Biochemist: A glutamine on a target loop, surrounded by residues from two of the binder's CDRs, marks this site. The target is a LysR family transcriptional regulator from Vibrio, possibly just one domain, and the binder is a nanobody.

The target sequence is: MERHSLDDLLLFVSVARYQSLTQASERLNVPLATLSRKLKRLETNLNCRLFNRSAHHFALTNDGEKYYQLCEPLLLSLNNVTSRIATERQSLSGTSKYQRQLT

The starting design is: DVQLVESGGGLVQAGGSLGLSCAASGTIYKYNTMGWYRQAPGKQREMVATSLSTGRTNYADSAKGRFTISRDNAKNTVYLQMNSLKPEDTAVYYCNYIIGGWDSPDEDYWGQGTQVTVSS

In silico complex, binder last:
Amino acid sequence: MERHSLDDLLLFVSVARYQSLTQASERLNVPLATLSRKLKRLETNLNCRLFNRSAHHFALTNDGEKYYQLCEPLLLSLNNVTSRIATERQSLSGTSKYQRQLT
Amino acid sequence: DVQLVESGGGLVQAGGSLGLSCAASGTIYKYNTMGWYRQAPGKQREMVATSLSTGRTNYADSAKGRFTISRDNAKNTVYLQMNSLKPEDTAVYYCNYIIGGWDSPDEDYWGQGTQVTVSS
């Protein structure tokens, strides 16, 4: 349940970063209907609206902007860490036992 | 409807600099992406740089370190500063404005283009 919310939050940040539900669907390789459903689930779990769907085009609510600003730097930091880990793992070919226990 | 007015193109010597600007008018949306694309004769149009209204930027590899995109949201204007220009930068440069949709394709708007010619 809470794991769904975290994954859905990352999807939200990605969608907000693309400023387009359609473009996010394509870039993340997630079907549009699935993406929409997960984002609605996130709004339900957080008990707040993140998207202003009454607007003709993509738009966030005030809460949506707030949470995007809070979460987006964290997503970038996490992405940087995972990229460095992947690069270090490739460089180490034949991972040591100690290294695996730490990761 | 969004209208785009480009300016700043011209002829410049290799190693020189040019600044492009593009002002958007009409129905302006808070969440938009503006950017610059270019098309050399016989080639496909390619991204040069983009700027999200929230300030994020992206650059093509060929532009990194030489070109700088910036924007003024109050003027709905995007700029491209091009330094250390090379003959291979010769192209028509197009301004682009993209508005995201919910369950329909993005709407995108294009300027008429401005010629940049870099002589050797």

How do they meet?

Structural biologist: Every structure and outcome here is a prediction, with no measured affinity behind it. Numbering is sequential along each chain, not by an antibody scheme.

That glutamine, target Gln19, forms hydrogen bonds with binder Asn32, Thr33 and Ser53. Binder Tyr31 lies against it and against target Phe58, Ala59, Leu60 and Glu65. From CDR3, Trp102 settles among target Phe51, Arg53 and His57 to Ala59.

Biochemist: What does histidine in place of Asp106, in CDR3, do?

Structural biologist: It gives a far poorer predicted binder. The aspartate hydrogen-bonds to target Ser20 and Gln23, whereas the variant has no reliable pose. A compact carboxylate may suit those hydroxyl and amide partners better than an imidazole ring does.

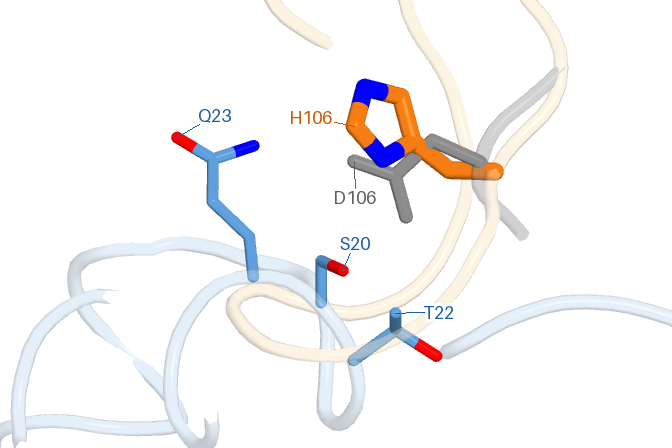
Histidine in place of Asp106, overlaid near target Ser20, Thr22 and Gln23, with the old side chain gray, the new one orange and target residues blue. Here and below, any dashes link polar atoms that lie close in one sampled model; the text counts only contacts that most of the models share.

Biochemist: And aspartate in place of Asn58, in CDR2?

Structural biologist: Predicted affinity is about the same. Neither side chain keeps steady contact with the target, so the added charge has no evident partner. The starting design remains the incumbent, the best so far.

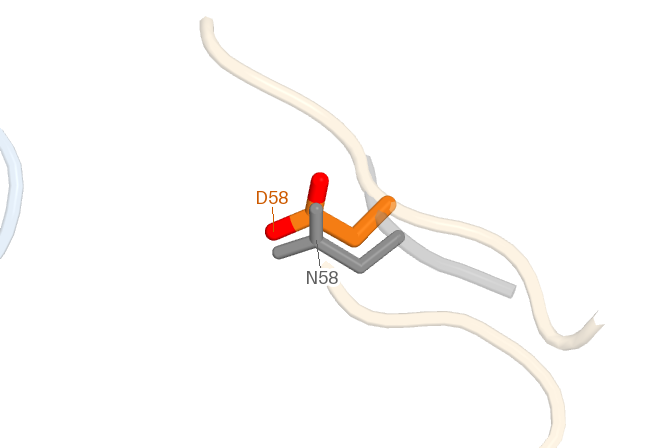
Aspartate in place of Asn58, with no target residue close enough to draw.

Biochemist: Suppose that replacement comes with arginine in place of Ile98, in CDR3.

Structural biologist: The pair comes out behind in the prediction and cannot be placed confidently. Neither original residue steadily touches the target, so contacts don't explain it. Since Asp58 alone is neutral, the arginine seems unfavorable in this background.

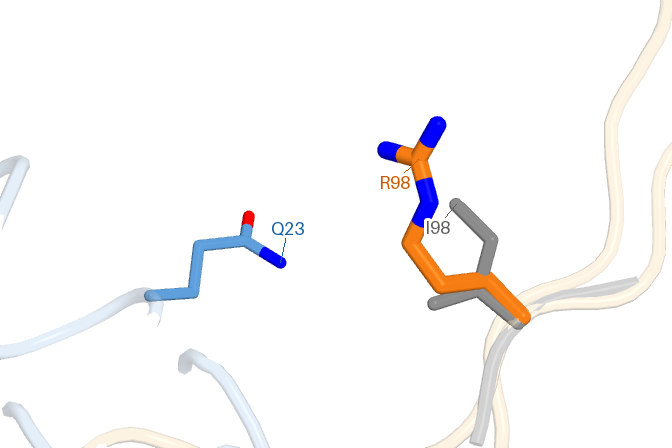
Arginine in place of Ile98, overlaid near target Gln23.

Biochemist: What about leucine in place of Tyr31, in CDR1, with arginine in place of Trp102?

Structural biologist: Predicted affinity is far lower, and the pose is uncertain. Besides their packing, Tyr31 hydrogen-bonds to target Glu65, and Trp102 to the backbone of target Ala55 and His57. Losing two broad rings probably strips out much of the interface, though their shares can't be separated.

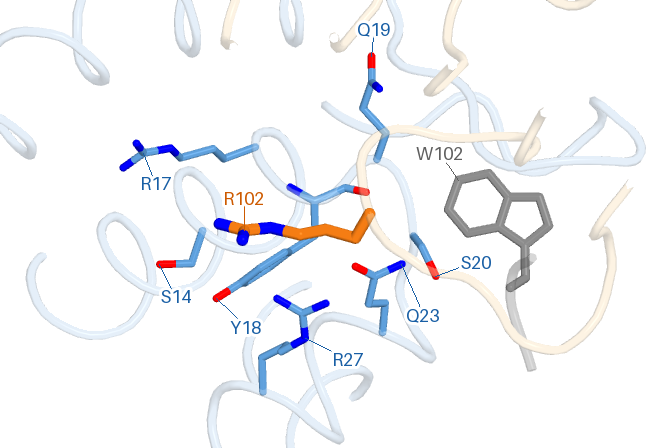
Arginine in place of Trp102, overlaid near target Arg17, Tyr18, Gln19 and Ser20.

Biochemist: How does asparagine in place of Thr54, in CDR2, fare alongside aspartate in place of Asn58?

Structural biologist: This design comes out ahead in the prediction, and both replacements enter the incumbent. Thr54 only grazes target Gln19. Asn54 rests against it, bonds to it through the binder backbone, and hydrogen-bonds to the backbone of target Ala16 and Arg17. Binder Leu52 gains contact with target Tyr18, while Thr33 loses its bond to Gln19. Asp58 still has no partner, so the longer reach of the amide is the likely benefit.

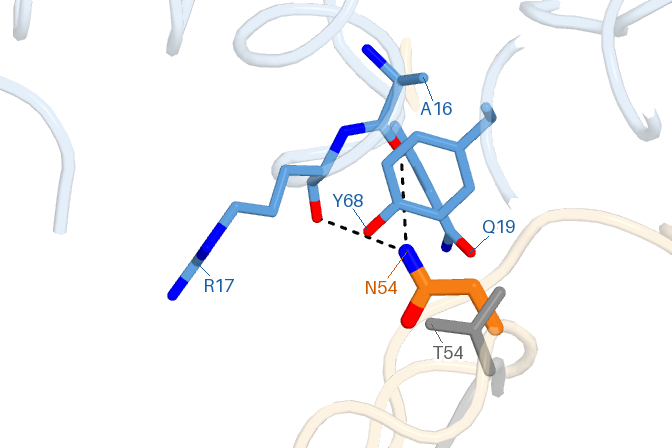
Asparagine in place of Thr54, with target Ala16, Arg17, Gln19 and Tyr68.

Biochemist: Now take arginines in place of both Ile98 and Gly101, in CDR3.

Structural biologist: That is a better predicted binder and becomes the incumbent. Gly101, by now only brushing target Leu21, gives way to a long side chain lying against target His57, while binder Glu107 stops packing there. Arg98 just reaches target Gln23. The new His57 contact may help, but this trial isolates neither arginine.

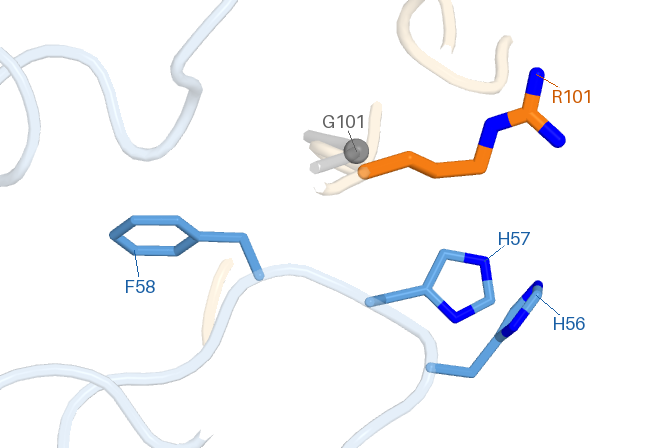
Arginine in place of Gly101, with target His56, His57 and Phe58.

Biochemist: What happens with asparagine in place of Asp106?

Structural biologist: It falls far behind in the prediction, with no dependable pose to preserve the bonds to target Ser20 and Gln23. Asparagine is nearly the same size, which suggests that the charge, or having two acceptor oxygens, matters.

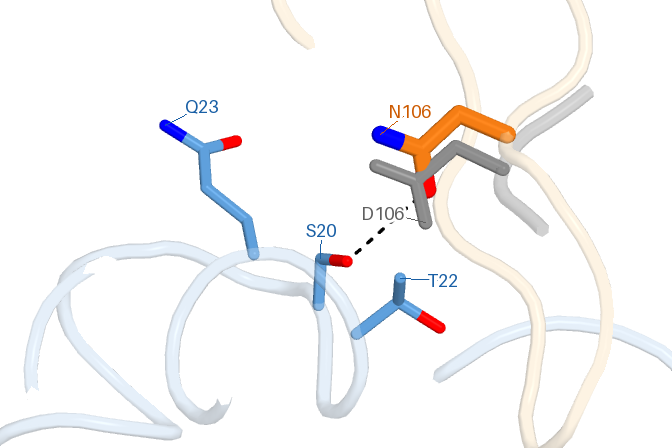
Asparagine in place of Asp106, with target Ser20, Thr22 and Gln23.

Biochemist: And valine in place of Arg101?

Structural biologist: Predicted affinity is much lower. Arginine lies along target His57, whereas the valine design finds no convincing placement. A short, purely hydrophobic side chain may suit this polar patch badly.

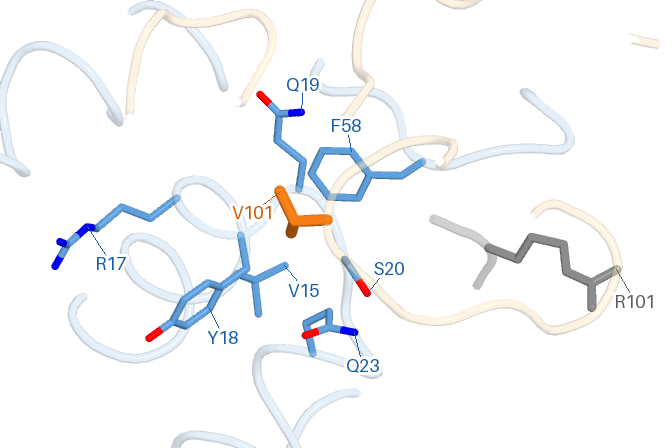
Valine in place of Arg101, overlaid near target Tyr18, Gln19, Ser20 and Phe58.

Biochemist: What of phenylalanine in place of Arg101, with alanine in place of Ser104?

Structural biologist: It is a far poorer predicted binder, and it sits differently. Phe101 lies away from target His57, against Leu10, Val13, Arg17, Leu75 and Leu76, and Ala104 loses the serine's faint contact with target Thr22. The ring may favor that greasier patch, but either replacement could contribute.

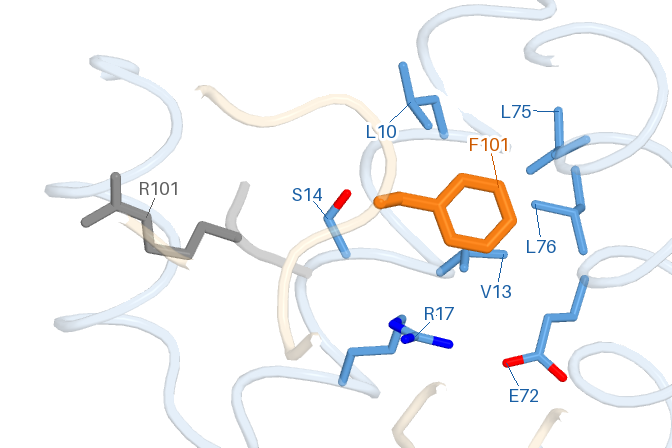
Phenylalanine in place of Arg101, overlaid near target Leu10, Val13, Arg17, Leu75 and Leu76.

Biochemist: Back in CDR2, how does phenylalanine do in place of Asn54?

Structural biologist: It comes out behind in the prediction. The ring meets target Gln19, Leu60 and Tyr68, but the hydrogen bonds to Gln19 and the Arg17 backbone disappear. Even a new salt bridge from binder Arg56 to target Glu72 doesn't compensate, so polar bonding seems worth more than bulk here.

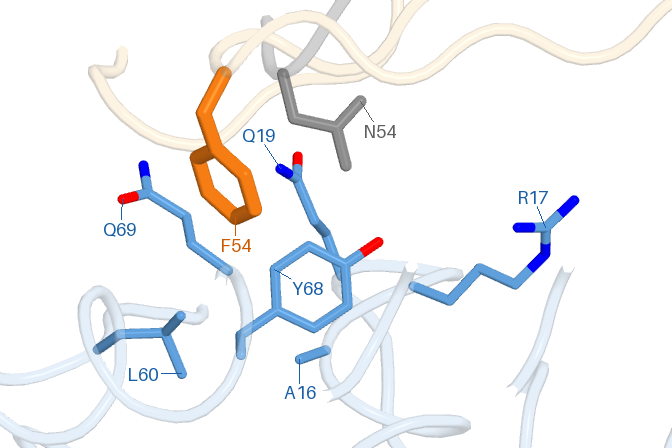
Phenylalanine in place of Asn54, with target Arg17, Gln19, Leu60 and Tyr68.

Biochemist: Consider leucine in place of Asp106 and arginine in place of Glu107.

Structural biologist: Predicted affinity drops sharply, and no pose is trustworthy. In the incumbent, Asp106 bonds to target Ser20 and Gln23, and Glu107 to target His57. Leucine's side chain cannot hydrogen-bond, and arginine reverses its position's charge, so both may cost something.

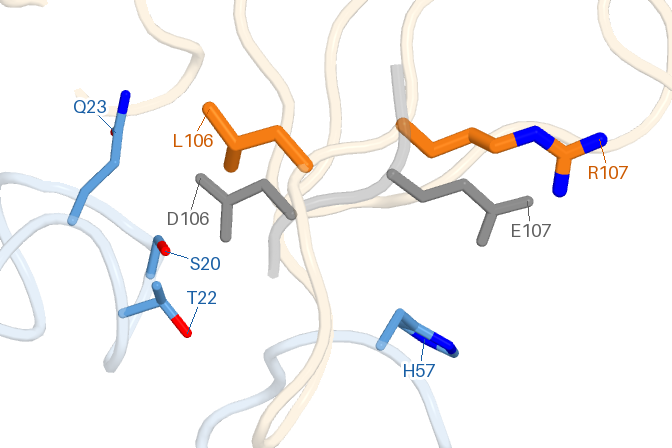
Leucine in place of Asp106 and arginine in place of Glu107, with target Ser20, Gln23 and His57.

Biochemist: And tyrosine in place of Asn54, with phenylalanine in place of Asp106?

Structural biologist: That lands far behind in the prediction. Tyr54 trades the asparagine's bonds for others to target Ala16 and Gln69, and nestles against Phe58, Leu60 and Tyr68. Phe106 touches target Tyr18 and Gln23 without the aspartate's hydrogen bonds. The added packing apparently cannot replace the original polar contacts.

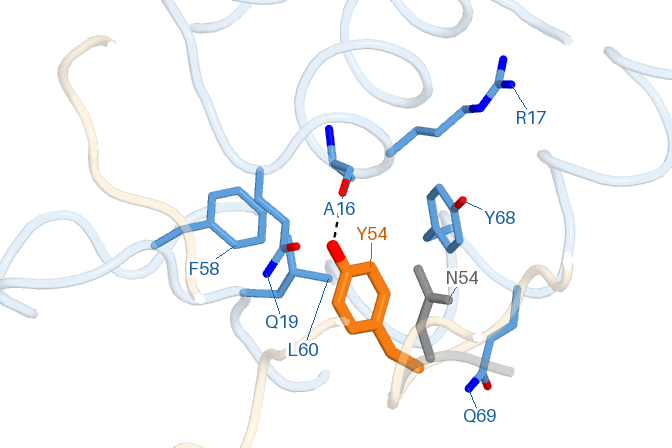
Tyrosine in place of Asn54, overlaid near target Ala16, Phe58, Leu60, Tyr68 and Gln69.

Biochemist: What if threonine returns in place of Asn54, and isoleucine in place of Arg98?

Structural biologist: The result is a poorer predicted binder. Thr54 hydrogen-bonds to target Gln19 but misses the Arg17 backbone, while either residue at binder position 98 only skims target Gln23. That points toward position 54, without isolating it.

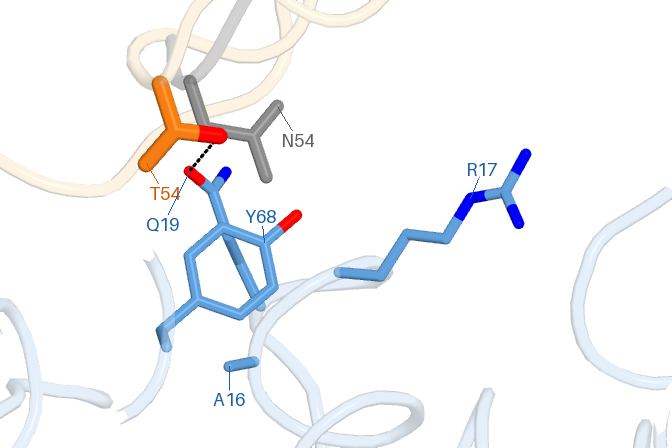
Threonine in place of Asn54, with target Ala16, Arg17, Gln19 and Tyr68.

Biochemist: How about threonines in place of Ile99 and Arg101, in CDR3?

Structural biologist: The prediction is about level, so the incumbent stays. Both original residues lean on target His57. Thr99 hardly reaches it, and Thr101 meets target His56 instead. Binder Trp102 and Glu107 also gain His56 contacts, perhaps compensating. Arginine is thus dispensable at 101 in this pairing, and since threonine is branched like valine, shape alone is unlikely to explain valine's result.

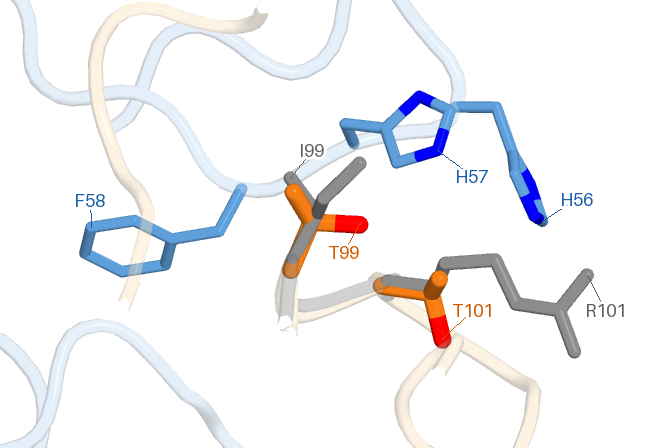
Threonines in place of Ile99 and Arg101, with target His56, His57 and Phe58.

Biochemist: What follows from isoleucine in place of Tyr31 and asparagine in place of Ile99?

Structural biologist: Predicted affinity is far lower, with no settled pose. Isoleucine lacks the tyrosine's ring and its hydroxyl for target Glu65, and asparagine offers target His57 less hydrophobic surface. Position 99 tolerates threonine in the previous trial, so losing Tyr31 is the likelier cause, though unproven.

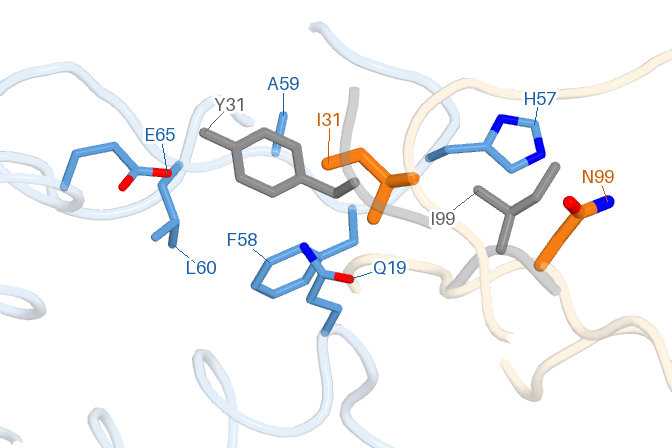
Isoleucine in place of Tyr31 and asparagine in place of Ile99, with target Gln19, His57, Leu60 and Glu65.

Biochemist: And histidine in place of Leu52, in CDR2, with threonine in place of Gly100, in CDR3?

Structural biologist: This is a much poorer predicted binder, and its placement is unresolved. Leu52 covers target Tyr18 and Gln19, while Gly100 pairs backbone to backbone with target Phe58. A side chain might crowd that close approach, or histidine might spoil the leucine's packing.

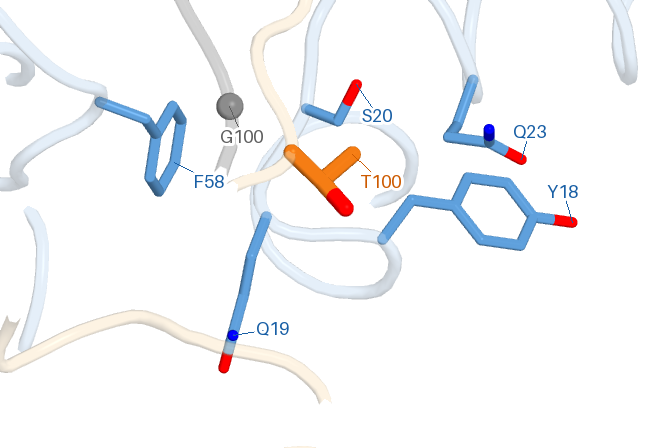
Threonine in place of Gly100, overlaid near target Tyr18, Gln19 and Phe58.

Biochemist: What does tyrosine do in place of Asp106?

Structural biologist: It comes out far behind in the prediction, without a credible pose. Tyrosine can hydrogen-bond, but its neutral hydroxyl on a long ring is probably a poor substitute for the carboxylate beside target Ser20 and Gln23.

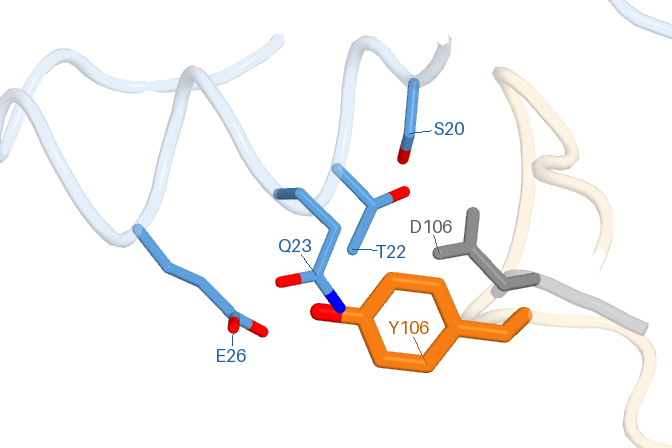
Tyrosine in place of Asp106, overlaid near target Ser20, Thr22, Gln23 and Glu26.

Biochemist: And tyrosine in place of Ile99?

Structural biologist: Predicted affinity is higher, making this the incumbent. Both residues contact target His57, but a flat ring may fit the imidazole better. Binder Trp102 gains contact with target His56. The improvement comes even though Arg101 loses its packing on His57, Glu107 its bond to His57, and Asp106 its bond to target Gln23.

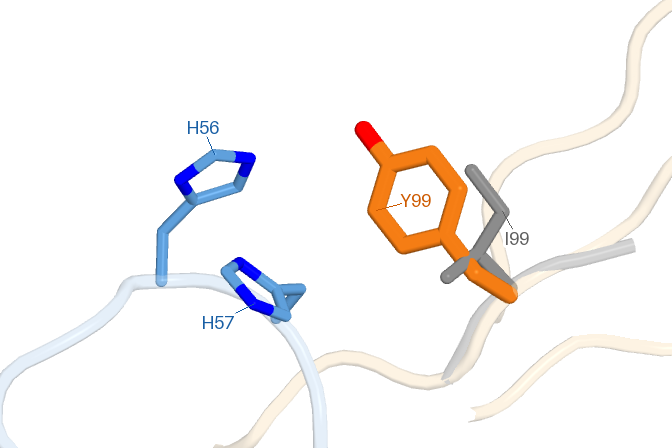
Tyrosine in place of Ile99, with target His56 and His57.

Biochemist: Which design is best overall?

Structural biologist: That one, a far better predicted binder than the start, with a confidently modelled interface. It carries Asn54, Asp58, Arg98, Tyr99 and Arg101.

Its sequence is: DVQLVESGGGLVQAGGSLGLSCAASGTIYKYNTMGWYRQAPGKQREMVATSLSNGRTDYADSAKGRFTISRDNAKNTVYLQMNSLKPEDTAVYYCNYRYGRWDSPDEDYWGQGTQVTVSS

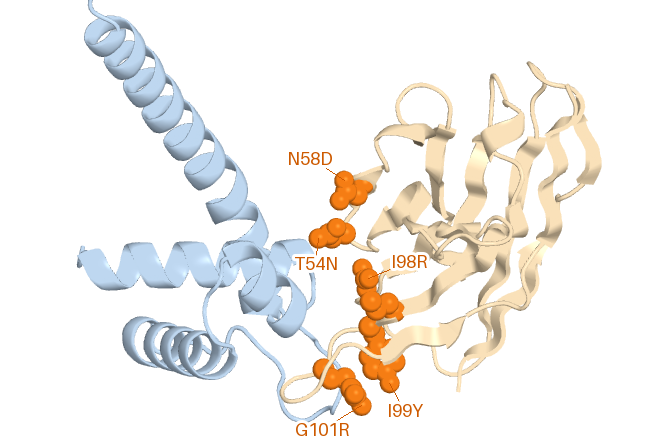
The whole final complex, with the target pale blue, the binder pale orange and side chains that differ from the start as orange spheres.

Biochemist: So what does this target want from a binder?

Structural biologist: The predictions favor compact polar groups around the target's Gln19 loop: asparagine at binder position 54, bonding to Gln19 and the Arg17 backbone, and aspartate at 106, facing Ser20. Along target His56 to Leu60 they favor aromatic rings, namely binder Tyr31, Tyr99 and Trp102. Binder Leu52 covers target Tyr18, and Gly100 supplies the backbone bond to target Phe58. The case for Tyr31, Leu52, Gly100 and Trp102 rests on contacts and paired replacements only.

Binder Asp58 shows no benefit alone, and Arg98 has no demonstrated benefit of its own. Position 101 accepts arginine, or threonine alongside Thr99. The predictions argue against hydrophobic residues at 101, aromatic bulk at 54, and giving up the carboxylate at 106, even for its closely matched amide.